# Editing a minibinder against Cas6/Cse3/CasE

The target was the type I-E CRISPR-associated protein Cas6/Cse3/CasE from Acidithiobacillus caldus.

Target sequence: MKILDGEALHRKAWDIWSGKDSVDDRDFLFAPYGESIVFRSRSEPLPDTHEVWRMRSLLAPVMRREHRERVVKPREFRGWLASLLERHGWVLRSIEQVEPMEMTIRHGRRLTVVDTVFTAQVVDRENADRSYRSGIGRYKAFGCGMLIPQG

Starting binder sequence: QPNNFMIPLVFTKNHTVDHKREDGRLYIEYQGYPIVLPEKRGEKVLKYIKKEIKEQIKKEDEDEDEDED

A model of the two together, with the target as the first chain:
């Protein structure tokens, strides 16, 4: 299983985007993408050319239960993703790919993350646009939750 | 497309970058990929790319000098 270094990714992304300092509010999204880091400014709107989008996103499938974070089980993943997308103005149409991996973050903590390719339809343009600009789900500081349009 | 851009985790001295300025934007051509950003932001990203390529050139030139010695 591939293991990502979330702290190093965070530091590298900020070094590229801002030079030295990550204390400002983040005005960009980033994600590991092959042997690169992909970036987008939060000022870039969701294009209005399509209502149905094929997207890739690195996701941390977690939920809160009784004051604890729990990893979403494989059989729960589609429902979890559908619910997350609906809160952000999208309807999940299909999932094409789910590739699990691990990411280390601060204090050596390990996260389960999944590289997901899916198709979603815009049903609330304003909310969908906000989610495109800001990302979805948790651990955005480590490269999760960026919606990356695929051809 | 122009919405996103990519920066490699590993640079080599053969990587190329060029740029132009137009209408308050910086257009960076990096390894065949366009990067278009507001001028101030683009300058930071361009500076990073140039620095990384320059460091690879310096590193490889130093290795060649050591081999000759």

All structures and outcomes below were computed by a predictive model, and none was confirmed by experiment.

## Trial 1: Ile7Leu/Pro8Asn/Lys44Tyr

Ile7Leu/Pro8Asn/Lys44Tyr was predicted to diminish binding sharply, so the starting sequence remained the working design. In the binder's first strand, Ile7 had paired backbones with target Ile37 and rested against target Ile16 and Phe39, while Pro8 only grazed the surface. Lys44, in the binder's helix, had touched target Ser18. The variant could not be placed reliably, and no single edit could be blamed.

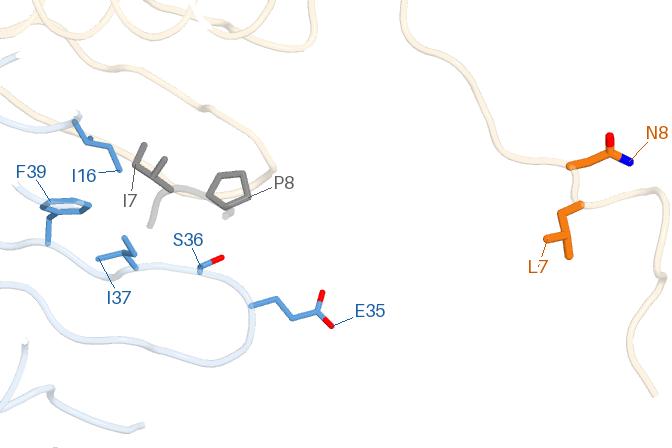
Ile7Leu/Pro8Asn overlaid on the earlier pose, with old side chains gray, new ones orange, and target Ile16, Glu35, Ser36, Ile37 and Phe39 blue. These views use one predicted model apiece and draw its polar contacts as dashes; a bond that most other predictions lack is treated as absent in the text.

## Trial 2: Leu9Asp

On its own, Leu9Asp greatly diminished predicted binding and was dropped. Leu9, in the loop after the first strand, had lain along target Glu35, Ser36 and Ile37, with a backbone hydrogen bond to Glu35. Aspartate gave no dependable bound structure. It probably removed useful nonpolar surface while bringing a negative charge close to the target's glutamate.

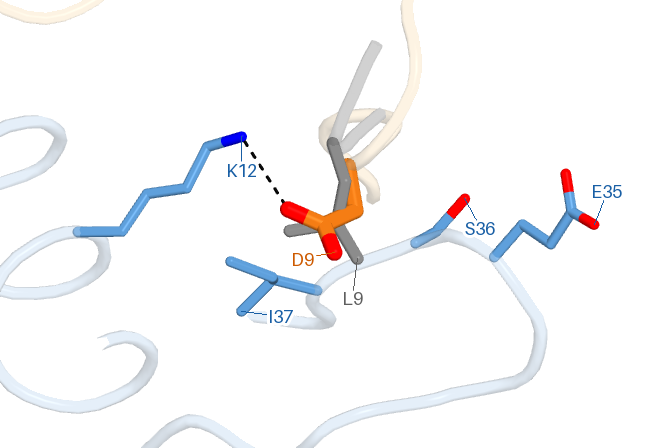
Leu9Asp beside target Lys12, Glu35, Ser36 and Ile37.

## Trial 3: Leu37Lys

Leu37Lys was predicted to diminish binding severely, and leucine stayed. From the binder's fourth strand, Leu37 had leaned against target Trp17. The lysine variant's placement was uncertain, but a charged group was plausibly costly to bury where leucine had covered the indole ring.

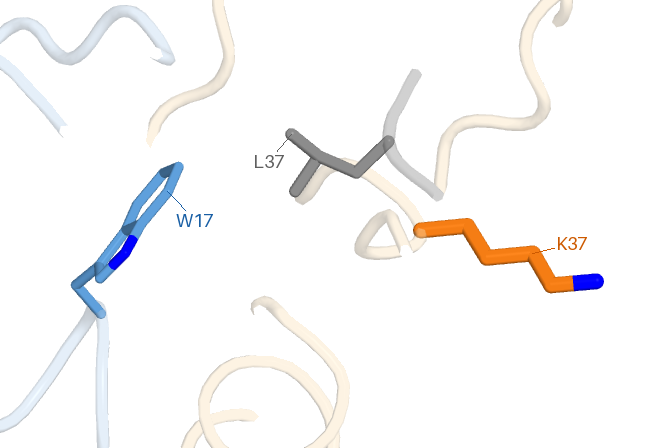
Leu37Lys overlaid on the earlier pose, next to target Trp17.

## Trial 4: Lys51Arg

Lys51Arg was predicted to boost binding and entered the working design. Lys51, in the helix, had made no lasting contact, whereas arginine formed a salt bridge with target Asp15. Binder Tyr48 also gained contact with target Lys12. Arginine's longer reach and broad charged tip may have helped this part of the helix engage the target.

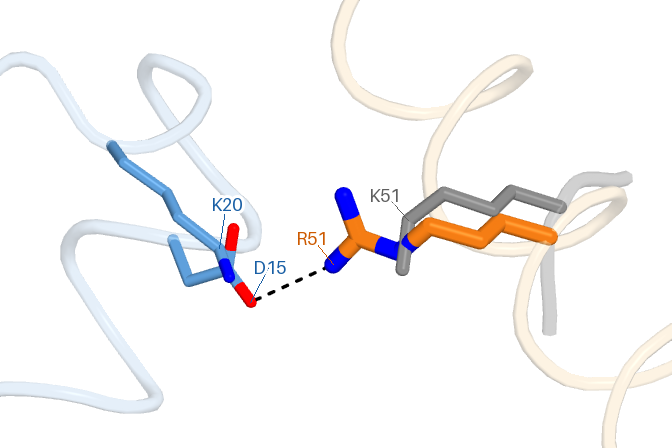
Lys51Arg with target Asp15 and Lys20.

## Trial 5: Ile7Arg/Arg41Lys/Arg51Lys

Predicted binding was much diminished by Ile7Arg/Arg41Lys/Arg51Lys, which was discarded. No trustworthy complex emerged. The edits put a charge where Ile7 had met the hydrophobic target residues Ile16 and Phe39, and reversed the previous gain. They also replaced helix residue Arg41, which had bonded to target Trp17, Ser18 and Asp27. The charge at position 7 was a plausible cause, though it was not tested alone.

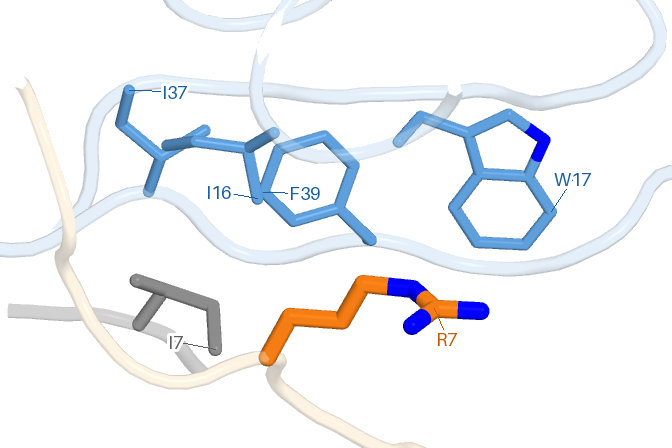
Ile7Arg among target Ile16, Trp17, Ile37 and Phe39.

## Trial 6: Asn4Ser/Tyr48Ser

Together, Asn4Ser/Tyr48Ser was predicted to diminish binding greatly and was not kept. In the binder's N-terminal loop, Ser4 still touched target Arg40 but lacked asparagine's hydrogen bond to it and contact with target Val38. In the helix, Ser48 bonded to the backbone of target Asp15 and Ile16 but gave up tyrosine's packing against target Lys12 and Asp15. Either loss could have mattered.

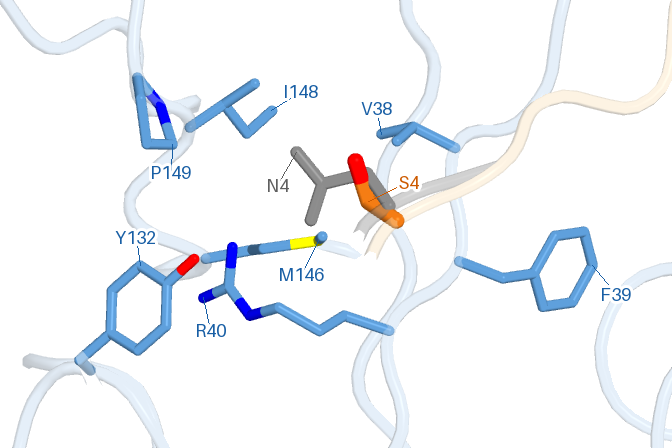
Asn4Ser near target Val38, Phe39 and Arg40.

## Trial 7: Tyr48Ser

Tyr48Ser alone was enough to diminish predicted binding sharply, so tyrosine was retained. Serine again bonded to the target backbone and touched target Ile16, but no longer covered Lys12 and Asp15. Binder Arg51 lost its salt bridge to Asp15 and sat near the like charge of target Lys20. Neither serine's bonds nor a new bridge from binder Glu52 to target Lys12 appeared to make up for the large aromatic side chain.

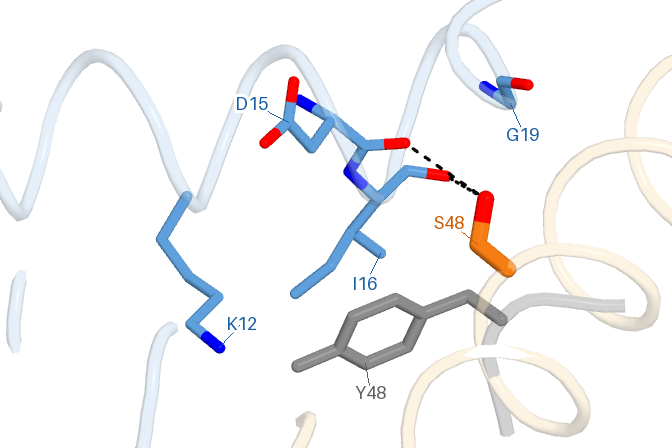
Tyr48Ser with target Lys12, Asp15, Ile16 and Gly19.

## Trial 8: Arg41Gln/Arg51Lys

Arg41Gln/Arg51Lys left predicted binding about level, and the working design stood. Gln41 lost arginine's links to target Ser18 and Asp27, but kept the packing and backbone bond with target Trp17 and added a hydrogen bond to that residue. Lys51 preserved the bridge to target Asp15. This suggested that engaging Trp17 mattered more at binder position 41 than carrying a charge.

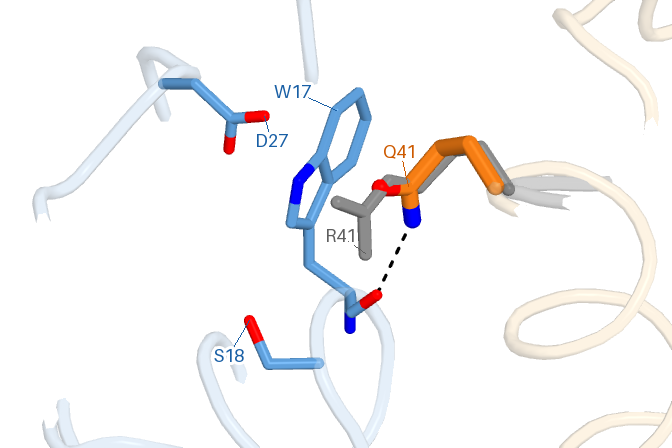
Arg41Gln beside target Trp17, Ser18 and Asp27.

## Trial 9: Ile7Met/Leu9Lys

Ile7Met/Leu9Lys was predicted to diminish binding heavily and was set aside. Both original residues had joined backbone hydrogen bonding with nonpolar contact along the target stretch from Glu35 to Phe39. The variant had no reliable docked arrangement. Flexible methionine, charged lysine or both may have unsettled that pairing.

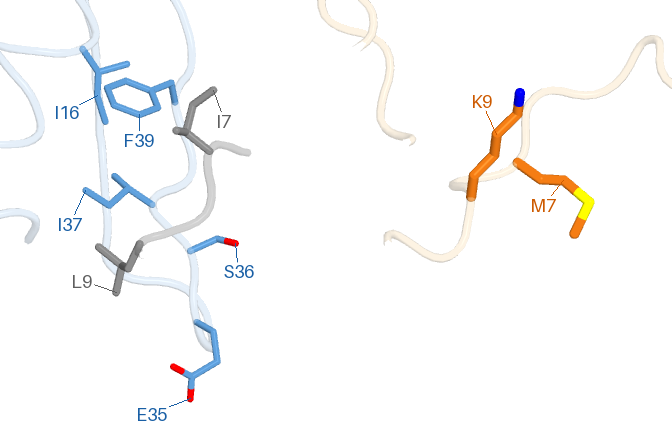
Ile7Met/Leu9Lys overlaid on the earlier pose, with target Ile16, Glu35, Ser36, Ile37 and Phe39.

## Trial 10: Gln1Leu/Ile7Phe

A boost in binding was predicted for Gln1Leu/Ile7Phe, and both edits were carried forward. Binder position 1 had no persistent contact before or after. Phe7 kept isoleucine's target partners, Ile16, Ile37 and Phe39, and its larger ring may have filled the space better, although the edit was not isolated.

Elsewhere, binder Leu9 reached target Lys12, binder Val10 met target Glu35, and binder Arg41 bridged to target Asp24. The losses included the bridge from binder Arg51 to target Asp15, which therefore seemed dispensable.

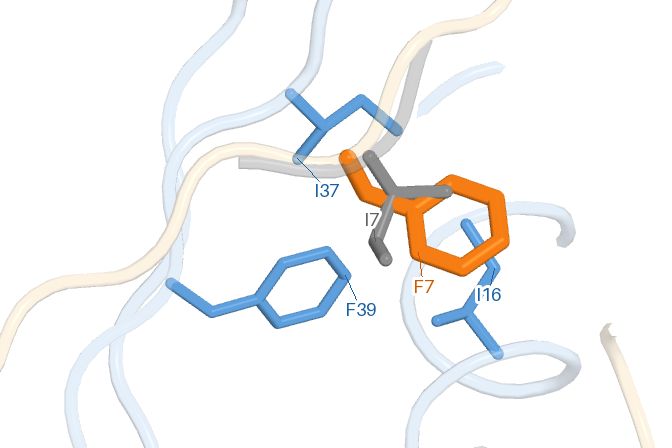
Ile7Phe among target Ile16, Ile37 and Phe39.

## Trial 11: Asn4Ser/Tyr48Ser/Lys59Arg

Asn4Ser/Tyr48Ser/Lys59Arg diminished predicted binding and was not adopted. Ser4 only brushed target Val38 and Arg40, and helix position 59 had no regular partner with either side chain. Ser48 made backbone bonds but surrendered tyrosine's hydrogen bond to target Lys12 and its packing with target Asp15 and Lys20. Given trial 7, losing tyrosine was the likeliest cause.

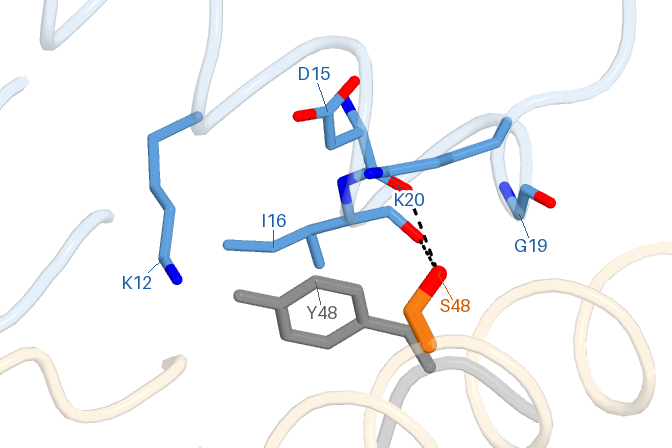
Tyr48Ser near target Lys12, Asp15, Ile16, Gly19 and Lys20.

## Trial 12: Leu9His/Arg51Gln

With Leu9His/Arg51Gln, binding was predicted to diminish steeply, and neither edit was kept. His9 retained most of leucine's contacts, with a backbone hydrogen bond replacing the packing at target Lys12. Gln51 scarcely reached target Lys20, against which arginine had rested. Binder Arg41 and Lys44 also lost their bridges to target Asp24, so the cost may have been spread across the interface.

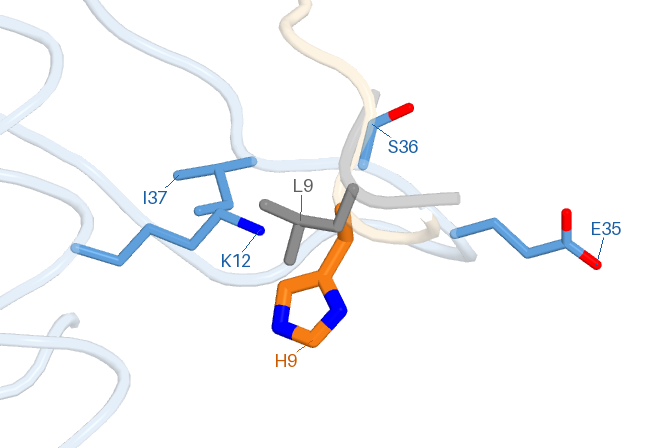
Leu9His with target Lys12, Glu35, Ser36 and Ile37.

## Trial 13: Val45Phe/Arg51Asp

The helix edits Val45Phe/Arg51Asp were predicted to diminish binding drastically and were dropped. Val45 had touched target Ile16, and Arg51 target Lys20. The new complex was too uncertain to read. Phenylalanine might have crowded a site sized for valine, or aspartate might have been repelled by target Asp15.

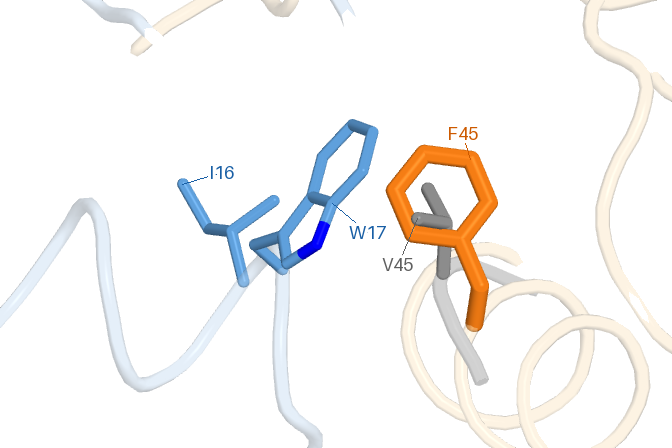
Val45Phe beside target Ile16 and Trp17.

## Trial 14: Leu9Tyr/Tyr33Ser

Leu9Tyr/Tyr33Ser greatly diminished modelled binding, leaving the working design as it was. No credible binding mode was found. Tyrosine may have been too bulky for leucine's place between target Lys12 and Ile37. Binder Tyr33 had only skimmed target Ser36, but removing its ring from the fourth strand could have disturbed the binder's own fold.

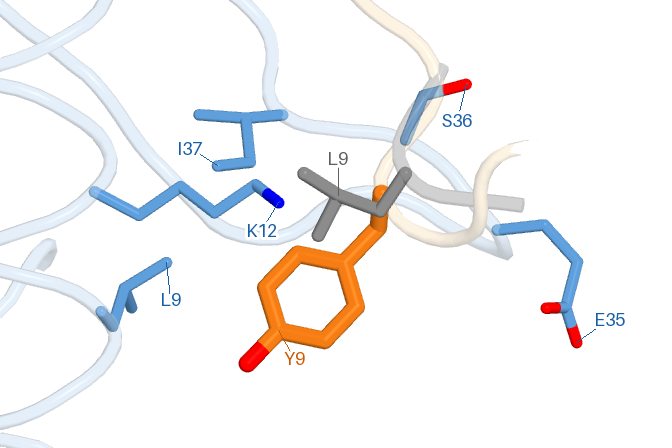
Binder Leu9Tyr with the target's Leu9, Lys12, Glu35, Ser36 and Ile37.

## Trial 15: Leu9Pro/Tyr48Phe

Leu9Pro/Tyr48Phe was predicted to diminish binding severely and was discarded. With no dependable pose, the reasons could only be inferred. Proline lacks an amide hydrogen and restricts the backbone, which could have broken the pairing with target Glu35. Phenylalanine lacks the hydroxyl that presumably linked binder Tyr48 to target Lys12.

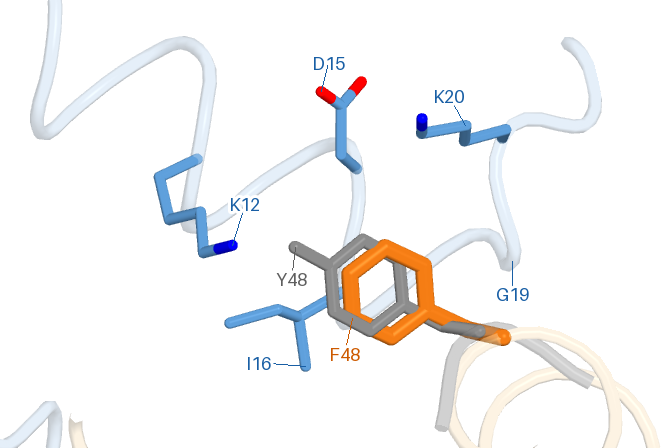
Tyr48Phe among target Lys12, Asp15, Ile16, Gly19 and Lys20.

## Trial 16: Phe7Leu/Lys44Arg

Expected binding was sharply diminished by Phe7Leu/Lys44Arg, so both edits were left behind. Leu7 held on to target Ile16 and Ile37 but no longer reached Phe39. Arg44 bonded to the backbone of target Trp17 and Ser18 in place of lysine's salt bridges to target Asp21 and Asp24. Poorer hydrophobic filling and lost charge pairing were both plausible causes.

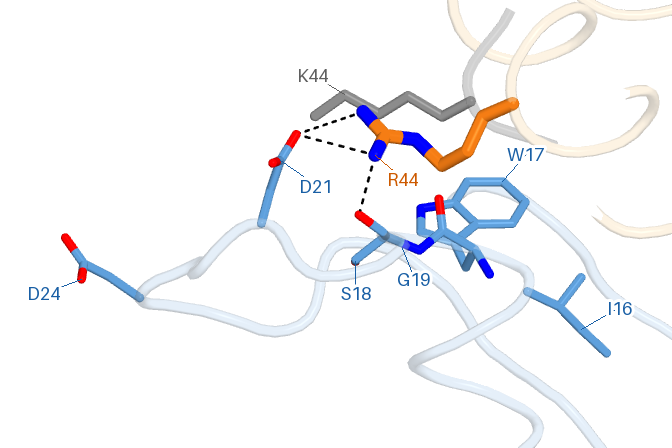
Lys44Arg near target Trp17, Ser18, Asp21 and Asp24.

## Trial 17: Asn4Trp/Leu9His

Asn4Trp/Leu9His was predicted to diminish binding and was not retained. Trp4 added contact with target Ile148 but lost the hydrogen bond to target Arg40. His9 kept the backbone pairing with target Glu35, while its packing shrank to target Ser36. As in trial 12, polar histidine may have been a poor substitute for leucine, though neither trial tested it alone.

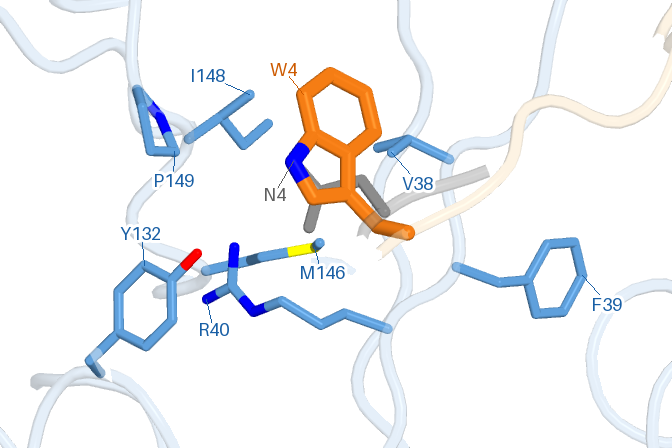
Asn4Trp with target Val38, Arg40, Ile148 and their neighbours.

## Trial 18: Asn4Ser/Thr12Asp/Asp18Thr

Asn4Ser/Thr12Asp/Asp18Thr boosted predicted binding, and all three edits joined the working design. Ser4 gave up the hydrogen bond to target Arg40 and made only glancing contacts. Binder positions 12, in a loop, and 18, in the second strand, had no consistent target contact before or after. The contacts did not explain the gain.

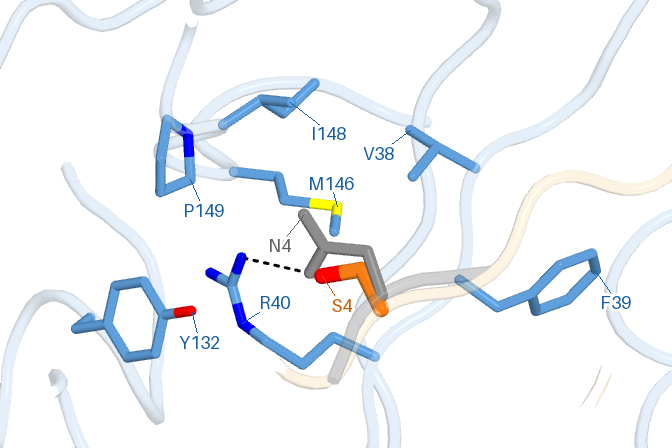
Asn4Ser beside target Val38, Phe39, Arg40 and Met146.

## Trial 19: Met6Glu/Arg41Gln

Predicted binding was essentially unchanged by Met6Glu/Arg41Gln, and the working design was kept. In the first strand, Glu6 still touched target Tyr33 but lost target Val38. Gln41 gave up the bridges to target Asp24 and Asp27 while holding target Trp17 through packing and hydrogen bonds. As in trial 8, that hold seemed sufficient.

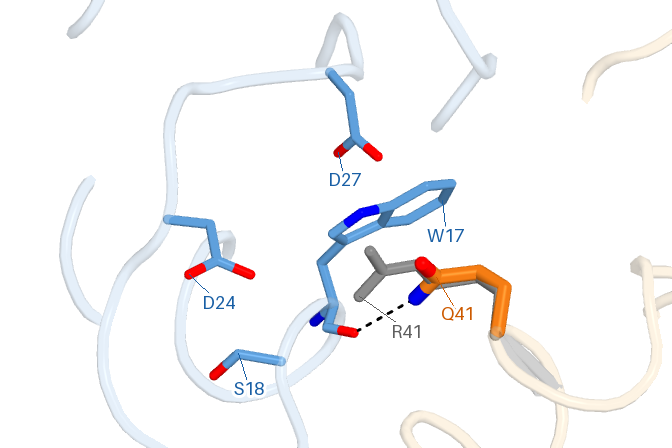
Arg41Gln with target Trp17, Ser18, Asp24 and Asp27.

## The final design

The best design came from trial 18 and carried Gln1Leu/Asn4Ser/Ile7Phe/Thr12Asp/Asp18Thr/Lys51Arg. Together these edits were predicted to boost binding greatly over the start, with a confidently modelled interface.

Final binder sequence: LPNSFMFPLVFDKNHTVTHKREDGRLYIEYQGYPIVLPEKRGEKVLKYIKREIKEQIKKEDEDEDEDED

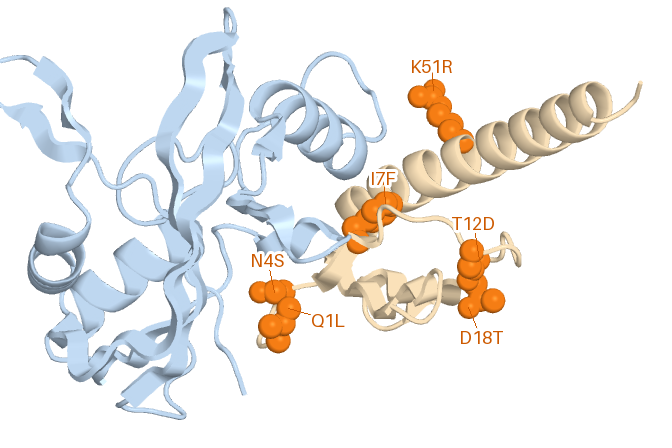
The final complex, with the target pale blue, the binder pale orange and side chains that differ from the start as orange spheres.

## What this target wants from a binder

The predictions favored a binder segment whose backbone, at positions 5, 7 and 9, paired with target Phe39, Ile37 and Glu35, and whose side chains there were hydrophobic. The best designs had phenylalanine at 7, against target Ile16 and Phe39, alongside the unedited Phe5. Leucine was preferred at 9, where every variant with a replacement fared worse, although only aspartate was tested alone.

Around target Trp17, the predictions favored nonpolar leucine at binder position 37 and a side chain at 41 able to both pack and hydrogen bond, with arginine and glutamine each serving. Further along the binder's helix, they favored tyrosine at 48, spread over target Asp15, Ile16 and Lys20, and arginine at 51, though lysine there was level in one combination. Binder Val45 against target Ile16 and binder Lys44 facing target Asp21 and Asp24 also looked worth keeping, on evidence from combined edits only.

Binder positions 4 and 6 appeared more forgiving. The clearest things to avoid, by these predictions, were a charge in place of binder Leu9 or Leu37 and a small polar residue in place of Tyr48, even one that made new hydrogen bonds.